An arginine in a helix of bacterial TsaE, a tRNA threonylcarbamoyladenosine biosynthesis protein, stands out at this site because both chains of the starting antibody Fv reach it. Glutamates flank it, and a neighboring loop presents a tyrosine and another arginine. All structures here are models, and every effect on binding comes from calculation rather than experiment.

Target sequence: MSRTRFITESEAETFALGRALARRLALPATVLFFGELGAGKTVFIRGMCRELDVSPADVRSPSFTLVNEYRGRCRVAHVDLYRLSGPADLESIGYHDLDETADLLLVEWAERLEAAQPGAVEVRMEHLGDDRRRVTIVNGPDGVAAETT

Starting Fv: VH: DVQLQESGPSLVKPSQTLSLTCSVTGDSFDDEDWSWIRKFPGNRLEYMGFVDHTGKTKYNPSLKSRISITRDTSKNQYYLDLNSVTTEDTATYYCANFRLQYWGQGTLVTVSA VL: DIVLTQSPATLSVTPGNSVSLSCRASQSISKFVHWYQQKSHESPRLLIKYATTLHSGIPSRFSGSGSGTDFTLSINSVETEDFGMYFCQQDYTSPWTFGGGTKLEIK

Folding the sequences together gives this model.
């Protein structure tokens, strides 16, 4: 099980790390995001989506609908479980169908899942003060490195 | 950094409407839903409900049609109205974010003739 | 509604000793329990989320365990700043509910 840690010093670096991960992912893939409010998960996801030719301006955390879908070079499903009240809600949004049909499934607030998803890449984000973040990638591809754009 | 502050009257007469305001400052306001919680004398806590960014609400069934939670996004303010209060509604009222990680300082409201 | 029963209601401890606080749910709530501390004249402070995960900034002497119906908050080597009320809270299903609390006080 691979585990790689990064420190990013700005939103631009967090964005660039998201691009670096997306560049190396073998699709289809599921990426689970863990971290508190303001940890930079959506900035990272915008970077991933940018690499896949989805405009970052179109990427925002899903709100009431729990799911956003984007199309770039592939189909991206972006799920936010923040408002999930319990296991029945996961079934009601068709989560398992998304897992089967999306090329890339991005799940914010994966803490709301009861169990780890076998084979998923995990991105764990911690706020270190100011614009600094610690990003831990578990089960990620080899050779991911933060790049400035 | 999110900071929450409750405000409103500290004394309300029975049968009237208890009205409180939660003012939110600090980090981005647009992505968060806001909750109201109350603590009765004797340390019992009750989750009252929340309002989301579109204005949709979900309330504790124990409060039924007595409760209304609303928001004014332009002012970063959230409002609690509790109708037809009795002395049993005497409590310290808190606002908090949806996942109850950030809480206001609380405001005591006494319901008394 | 899911009832959370906390025990004991009051726990007296000498600083330096370790304690465990119990929260029992009336039905399975999986891992979806959270622990809060509330000192006199303060708002609740999140300590443990999802039964076992230490919240950011909380001292490592706090830990949580359990799943299903039985949950425990443990404080290793209690410090004087730890005295106050402790509540568990579930967000497995609506309405979200709190336990009745445990008061931790100096012996």
């Amino acid at each position: 099980m691979s585990r790689t840690r990064f420190i990013t010093e700005s939103e631009a670096e967090t964005f660039a790390l998201g691009r670096a991960l997306a560049r190396r992912l073998a699709l289809p893939a599921t990426v689970l995001f863990f971290g508190e409010l303001g940890a930079g998960k959506t900035v990272f996801i915008r970077g991933m989506c940018r690499e896949l030719d989805v405009s970052p301006a179109d990427v925002r955390s899903p709100s009431f609908t729990l799911v956003n879908e984007y199309r770039g070079r592939c189909r991206v499903a972006h799920v936010d479980l923040y408002r999930l009240s319990g296991p029945a809600d996961l079934e009601s949004i068709g989560y398992h169908d998304l897992d089967e049909t999306a090329d890339l499934l991005l799940v914010e607030w994966a803490e709301r899942l009861e169990a780890a998803q076998p084979g998923a890449v995990e991105v764990r984000m911690e706020h270190l003060g100011d614009d600094r973040r610690r990003v831990t990638i578990v089960n990620g591809p080899d050779g991911v490195a933060a790049e400035t754009t | 950094d999110v900071q929450l502050q409750e405000s409103g009257p500290s004394l309300v007469k029975p049968s009237q409407t208890l009205s409180l305001t939660c003012s939110v400052t600090g980090d981005s306001f647009d992505d968060e839903d806001w909750s109201w919680i109350r603590k009765f004398p004797g340390n019992r806590l009750e989750y009252m409900g929340f309002v989301d960014h579109t204005g949709k609400t979900k309330y504790n069934p124990s409060l039924k049609s007595r409760i209304s939670i609303t928001r004014d996004t332009s002012k970063n303010q959230y409002y609690l109205d509790l109708n037809s209060v009795t002395t049993e509604d005497t409590a310290t009222y808190y606002c908090a974010n949806f996942r109850l990680q950030y809480w206001g300082q609380g405001t005591l409201v006494t319901v008394s003739a | 509604d899911i009832v959370l029963t906390q025990s004991p209601a009051t726990l007296s401890v000498t600083p330096g000793n370790s304690v465990s606080l119990s929260c029992r749910a009336s039905q399975s709530i999986s891992k979806f329990v959270h622990w809060y501390q509330q000192k006199s004249h303060e708002s609740p402070r999140l300590l443990i989320k999802y039964a076992t995960t230490l919240h950011s900034g909380i001292p490592s002497r706090f830990s949580g365990s359990g799943s299903g119906t039985d949950f425990t908050l443990s404080i290793n080597s209690v410090e004087t700043e730890d005295f106050g009320m402790y509540f568990c809270q579930q967000d497995y299903t609506s309405p979200w509910t709190f336990g009745g609390g445990t008061k931790l006080e100096i012996k």

Residues are numbered sequentially along each chain, not by an antibody numbering scheme. Each trial is compared with the incumbent, the best design up to that point.

## Trial 1: heavy-chain 33 and 101

The first mutations are heavy-chain D33E+Q101P. Asp33, in CDR-H1, forms a salt bridge with target Arg83, while Gln101, in CDR-H3, hydrogen-bonds to target Glu36.

Predicted binding is much weaker, and the starting design stays. The variant has no reliable pose from which to read contacts. Glutamate keeps the charge but extends its reach, and proline removes hydrogen-bonding groups and constrains the backbone. Either could be responsible.

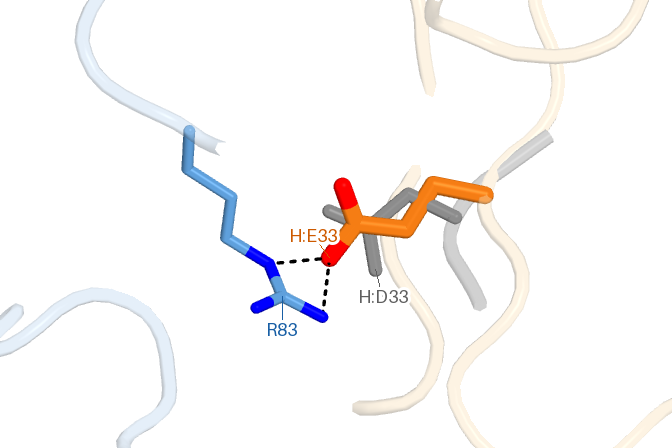
Heavy-chain D33E near target Arg83, with the old side chain in gray, the new one in orange and the target's residues in blue. These views use one predicted model apiece and draw its polar contacts as dashes; some don't hold up in repeat predictions, and the text doesn't count them.

## Trial 2: heavy-chain 56 and light-chain 30

Heavy-chain K56W + light-chain S30R alters CDR-H2 and CDR-L1. Lys56 has no lasting contact with the target, whereas Ser30 lies against target Glu114 and hydrogen-bonds to it.

The pair ranks far lower and is dropped. Its placement on the target is uncertain. An arginine beside a glutamate looks attractive, but may be too long for a spot that serine reaches. The bulky tryptophan cannot be excluded as the cause.

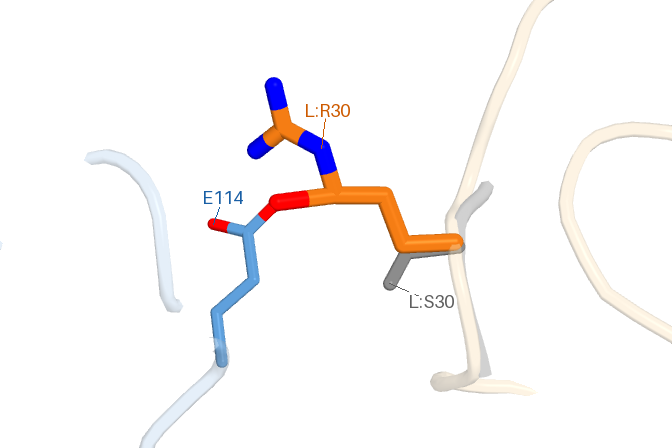
Light-chain S30R beside target Glu114.

## Trial 3: heavy-chain 99

Heavy-chain R99P replaces a CDR-H3 arginine that hydrogen-bonds to the backbone of target Tyr82 and Leu84. It also packs against target Tyr82 and Arg112, despite sharing the latter's charge.

This mutation is predicted to weaken binding greatly, and it is discarded. No dependable complex emerges. Proline can neither reach as far nor donate hydrogen bonds, and it may also distort the loop.

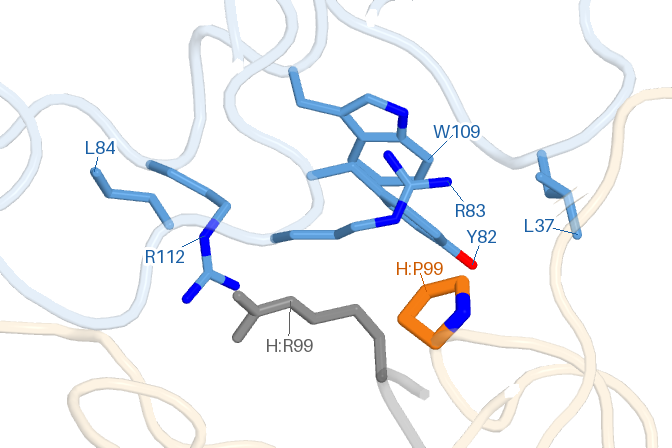
Heavy-chain R99P with target Leu37, Tyr82, Arg83, Leu84, Trp109 and Arg112.

## Trial 4: heavy-chain 52 and light-chain 94

In heavy-chain D52T + light-chain S94R, neither original residue, in CDR-H2 and CDR-L3 respectively, touches the target consistently.

The ranking is essentially unchanged, so the incumbent remains. Thr52 stays out of steady contact, and Arg94 gains a hydrogen bond to target Ser85. Such a bond at the rim may add little, since water can satisfy both partners.

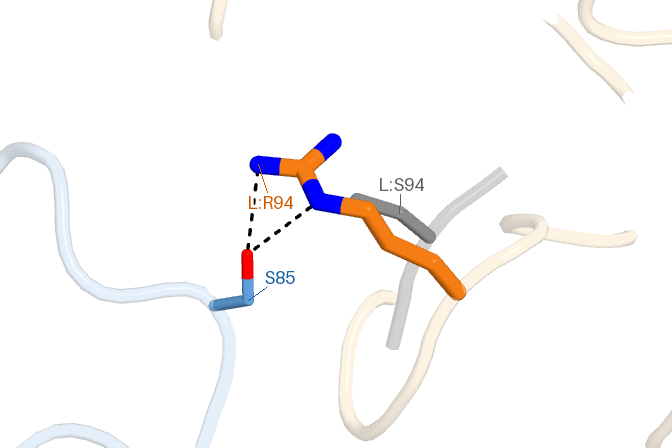
Light-chain S94R near target Ser85.

## Trial 5: heavy-chain 99 and light-chain 31

Next comes heavy-chain R99A + light-chain K31N. Arg99 bonds to the target's Tyr82 and Leu84 backbone and rests against Arg112. Lys31, in CDR-L1, hydrogen-bonds to the backbone of target Glu111 and Leu113.

Much weaker binding is predicted, and neither mutation is kept. The model cannot settle on a pose. Both replacements shorten side chains that reach the target's backbone. Alanine, like proline, probably leaves too little at heavy-chain 99, though the asparagine may contribute.

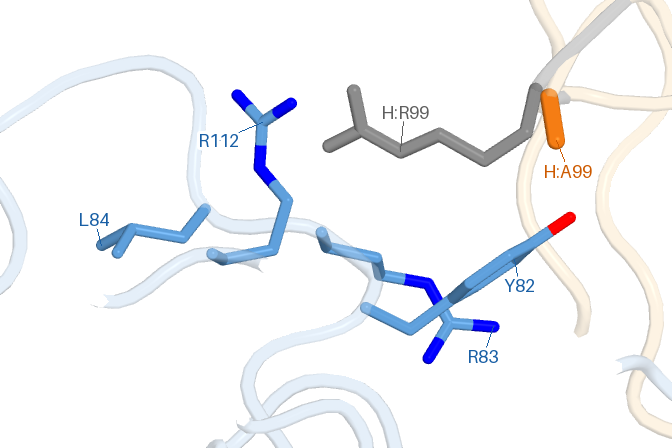
Heavy-chain R99A, laid onto the earlier design's pose, with target Tyr82, Arg83, Leu84 and Arg112.

## Trial 6: heavy-chain 98 and 99

Heavy-chain F98M+R99Y changes adjacent CDR-H3 residues. Phe98 packs against target Tyr82 and Arg83, and Arg99 lies between target Tyr82 and Arg112.

The variant ranks lower and is set aside, with no trustworthy pose. Flexible methionine lacks a flat ring face, and tyrosine differs from arginine in shape and charge. This trial alone cannot separate their effects.

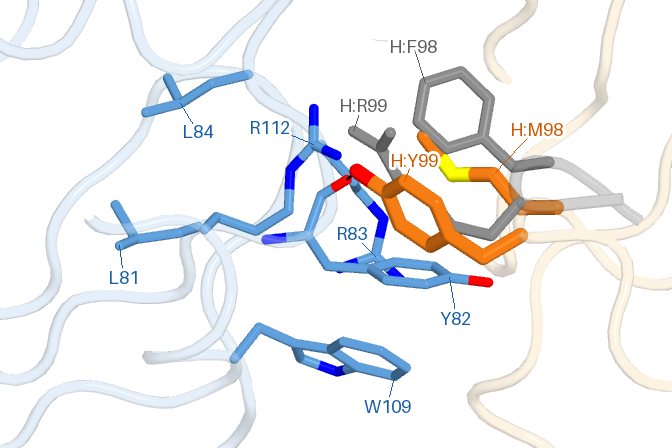
Heavy-chain F98M+R99Y with target Leu81, Tyr82, Arg83, Leu84, Trp109 and Arg112.

## Trial 7: heavy-chain 33 and 102

Heavy-chain D33F+Y102R replaces the aspartate paired with target Arg83 and a CDR-H3 tyrosine that only grazes target Leu37.

Predicted binding holds about level, and the incumbent stands. Phe33 packs against target Phe64 and Arg83, while Arg102 makes no persistent contact. Ring packing may compensate for the lost salt bridge, so a negative charge at heavy-chain 33 appears dispensable.

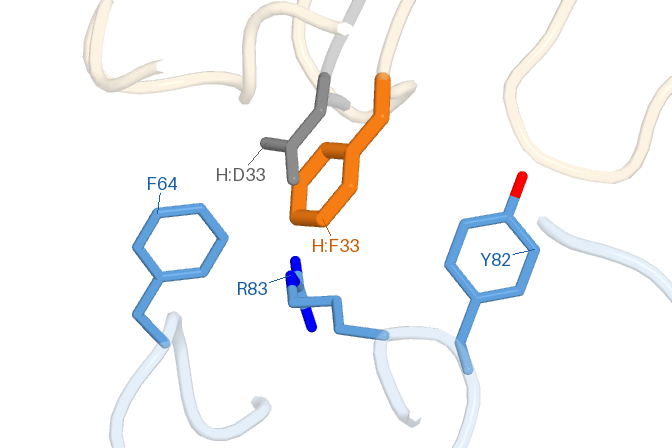
Heavy-chain D33F with target Phe64, Tyr82 and Arg83.

## Trial 8: heavy-chain 98

Heavy-chain F98T, on its own, removes the ring that rests on target Tyr82 and Arg83.

The substitution is predicted to weaken binding and is not adopted. Its pose is too uncertain to interpret. Small, branched threonine probably cannot cover the same surface. Together with the methionine variant, this suggests a preference for an aromatic ring.

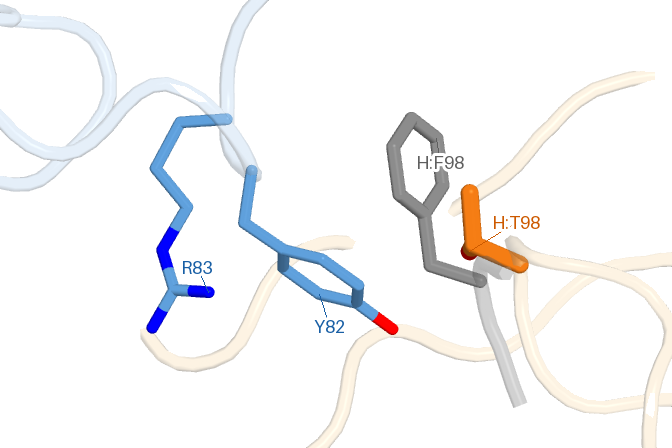
Heavy-chain F98T beside target Tyr82 and Arg83.

## Trial 9: heavy-chain 56 and light-chain 50

Heavy-chain K56Y + light-chain Y50H changes a lysine without steady target contact and a CDR-L2 tyrosine lying against target Glu111 and Arg112.

The design ranks about equal to the incumbent, which is retained. Tyr56 still has no regular contact. His50 preserves the packing and adds a hydrogen bond to target Arg112, whose value may be offset by the smaller ring. Tolerance of an aromatic at heavy-chain 56 also casts some suspicion on light-chain S30R in trial 2.

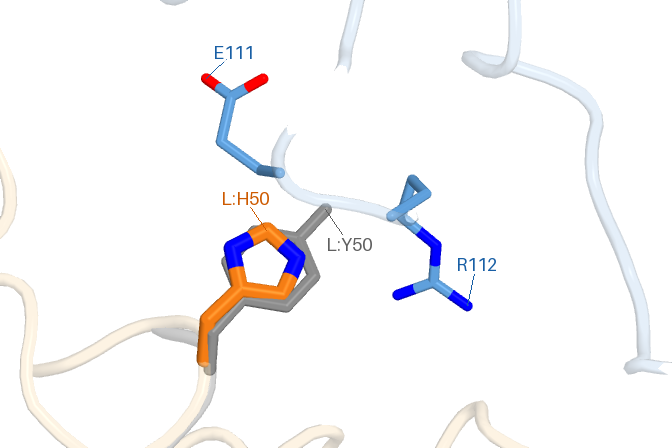
Light-chain Y50H with target Glu111 and Arg112.

## Trial 10: heavy-chain 99

Heavy-chain R99Y now appears alone, replacing the arginine that bonds to the target's Tyr82 and Leu84 backbone and sits close to Arg112.

There is no appreciable change in predicted binding, and arginine stays. Tyr99 keeps the backbone bond to target Tyr82, loses that to Leu84, packs against Tyr82, Trp109 and Arg112, and hydrogen-bonds to Arg112. Elsewhere, heavy-chain His53 and Lys58 gain hydrogen bonds to target Arg83 and Ser85 respectively, and light-chain Tyr92 meets target Ala88. Heavy-chain Glu32 stops packing on target Tyr82.

Position 99 thus seems to need size and hydrogen bonding more than charge. The result also implicates F98M in trial 6, at least alongside Tyr99.

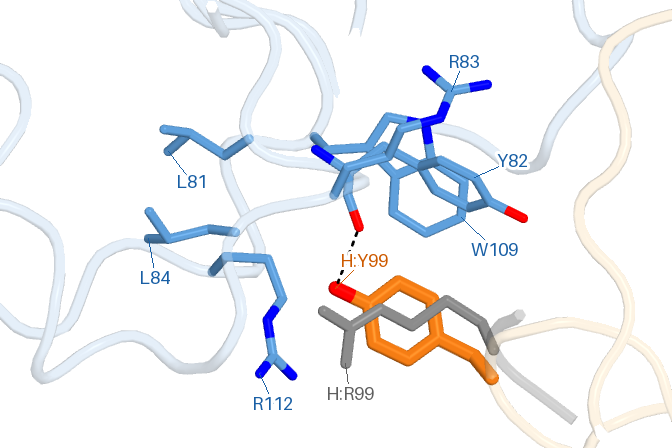
Heavy-chain R99Y with target Leu81, Tyr82, Arg83, Leu84, Trp109 and Arg112.

## Trial 11: light-chain 32

Light-chain F32M replaces a CDR-L1 ring that contacts target Arg112 and Glu114.

Predicted binding is stronger, and this design becomes the incumbent. Met32 packs against target Arg112 but not Glu114, and light-chain Lys31 loses its bond to the target's Leu113 backbone. These losses do not explain the gain. A flexible side chain may simply fit around the arginine more comfortably.

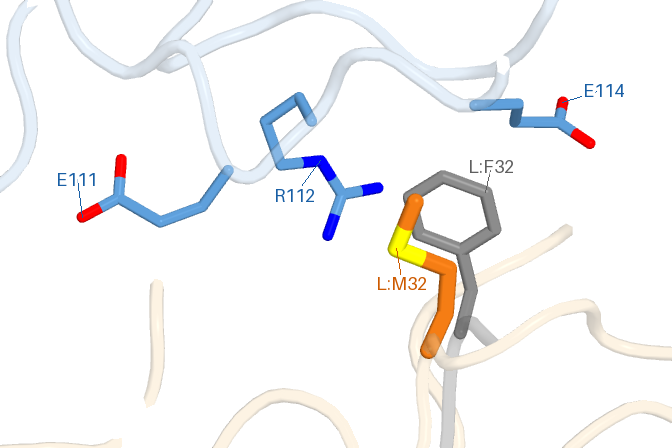
Light-chain F32M with target Glu111, Arg112 and Glu114.

## Trial 12: heavy-chain 33 and light-chain 92

Heavy-chain D33E + light-chain Y92R is applied to the Met32 design. Asp33 pairs with target Arg83, and Tyr92, in CDR-L3, now lies against target Glu114.

The variant falls far below the incumbent in rank and is dropped. No convincing pose is found. D33E has now appeared in two much lower-ranked pairs, although phenylalanine was tolerated there. A misplaced carboxylate could account for that, but D33E is never isolated, and losing the Tyr92 ring may matter too.

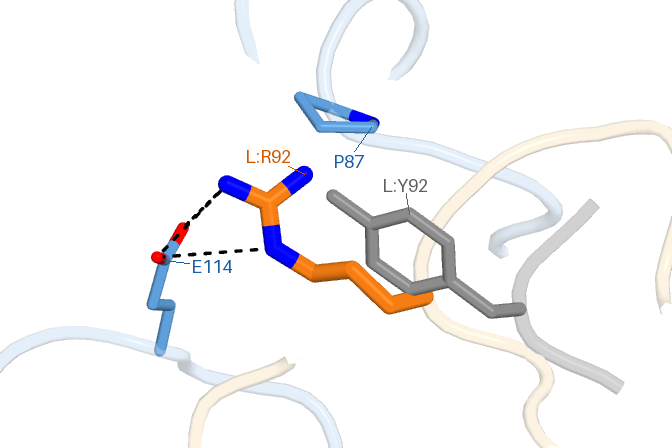
Light-chain Y92R with target Pro87 and Glu114.

## Trial 13: heavy-chain 31 and 101

Heavy-chain D31S+Q101R alters CDR-H1 and CDR-H3. Asp31 touches target Phe64 and hydrogen-bonds through its backbone to target Arg83. In the incumbent, Gln101 no longer contacts the target steadily.

Together they are predicted to strengthen binding, and both are carried forward. Ser31 keeps the backbone bond but loses the contact with target Phe64. Arg101 packs against target Glu36 and forms a salt bridge with it. That charge pair is a plausible source of the gain, as is removing a carboxylate from beside a hydrophobic ring.

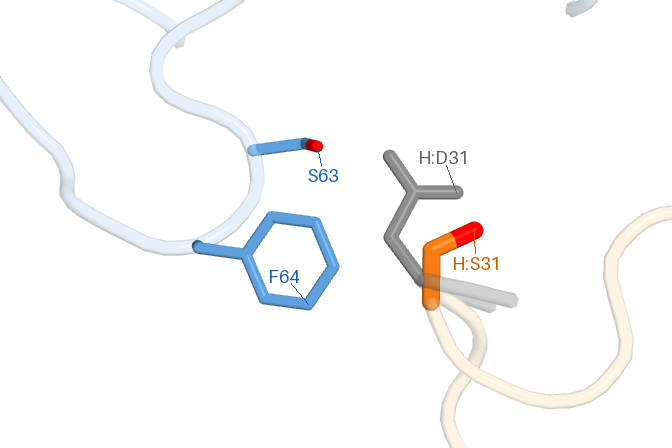
Heavy-chain D31S near target Ser63 and Phe64.

## Trial 14: light-chain 49 and 50

Light-chain K49R+Y50F changes a framework lysine that touches and forms a salt bridge with target Glu36, and the tyrosine against target Glu111 and Arg112.

The pair ranks higher and takes over as incumbent. Arg49 maintains the packing and salt bridge. Phe50 keeps the tyrosine's contacts and also meets target Trp109. Losing the hydroxyl may let the ring settle closer, and arginine may engage the carboxylate better, but their contributions are not separated.

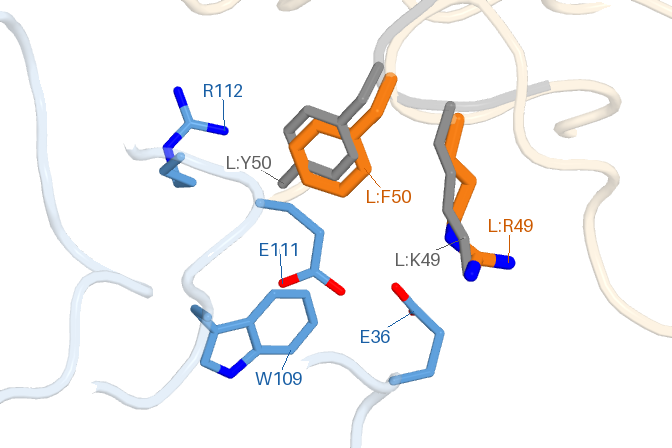
Light-chain K49R+Y50F with target Glu36, Trp109, Glu111 and Arg112.

## The resulting design

The best design overall carries heavy-chain D31S+Q101R and light-chain F32M+K49R+Y50F. Its predicted binding is far stronger than the starting Fv's, with moderate confidence in the modelled interface.

Final Fv: VH: DVQLQESGPSLVKPSQTLSLTCSVTGDSFDSEDWSWIRKFPGNRLEYMGFVDHTGKTKYNPSLKSRISITRDTSKNQYYLDLNSVTTEDTATYYCANFRLRYWGQGTLVTVSA VL: DIVLTQSPATLSVTPGNSVSLSCRASQSISKMVHWYQQKSHESPRLLIRFATTLHSGIPSRFSGSGSGTDFTLSINSVETEDFGMYFCQQDYTSPWTFGGGTKLEIK

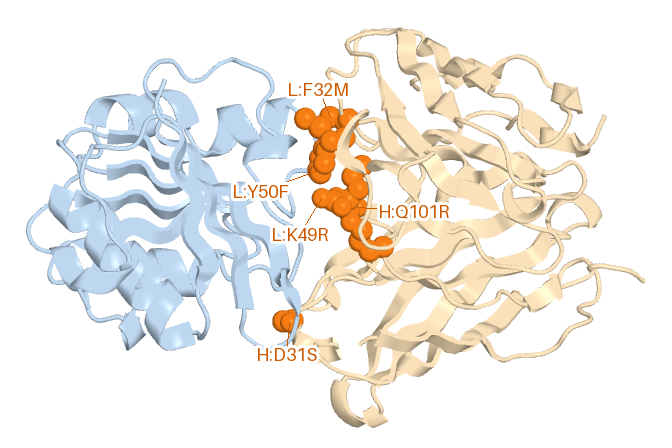
The final complex, with the target in pale blue, the binder in pale orange and side chains that differ from the start as orange spheres.

## What this target wants

Against the target's Tyr82 loop, the predictions favor an aromatic ring at heavy-chain 98 and a large hydrogen-bonding residue, arginine or tyrosine, at 99. Target Arg83 accepts either aspartate or phenylalanine at heavy-chain 33. In the final model, heavy-chain Ser31 bonds to Arg83 through its backbone, and heavy-chain Glu32 bonds to target Tyr82.

Around target Arg112, the favored arrangement is flexible methionine at light-chain 32 and phenylalanine at 50, alongside the untested salt bridge from light-chain Asp91. Target Glu36 appears to suit positive partners, here arginines at heavy-chain 101 and light-chain 49, although each arrives with another mutation.

The predictions argue against threonine or methionine at heavy-chain 98 and against proline or, less certainly, alanine at 99. On evidence from pairs only, they also discourage heavy-chain D33E and Q101P, light-chain K31N, and arginine at light-chain 30 or 92 beside target Glu114. An opposite charge or an extra hydrogen bond does not by itself ensure stronger predicted binding.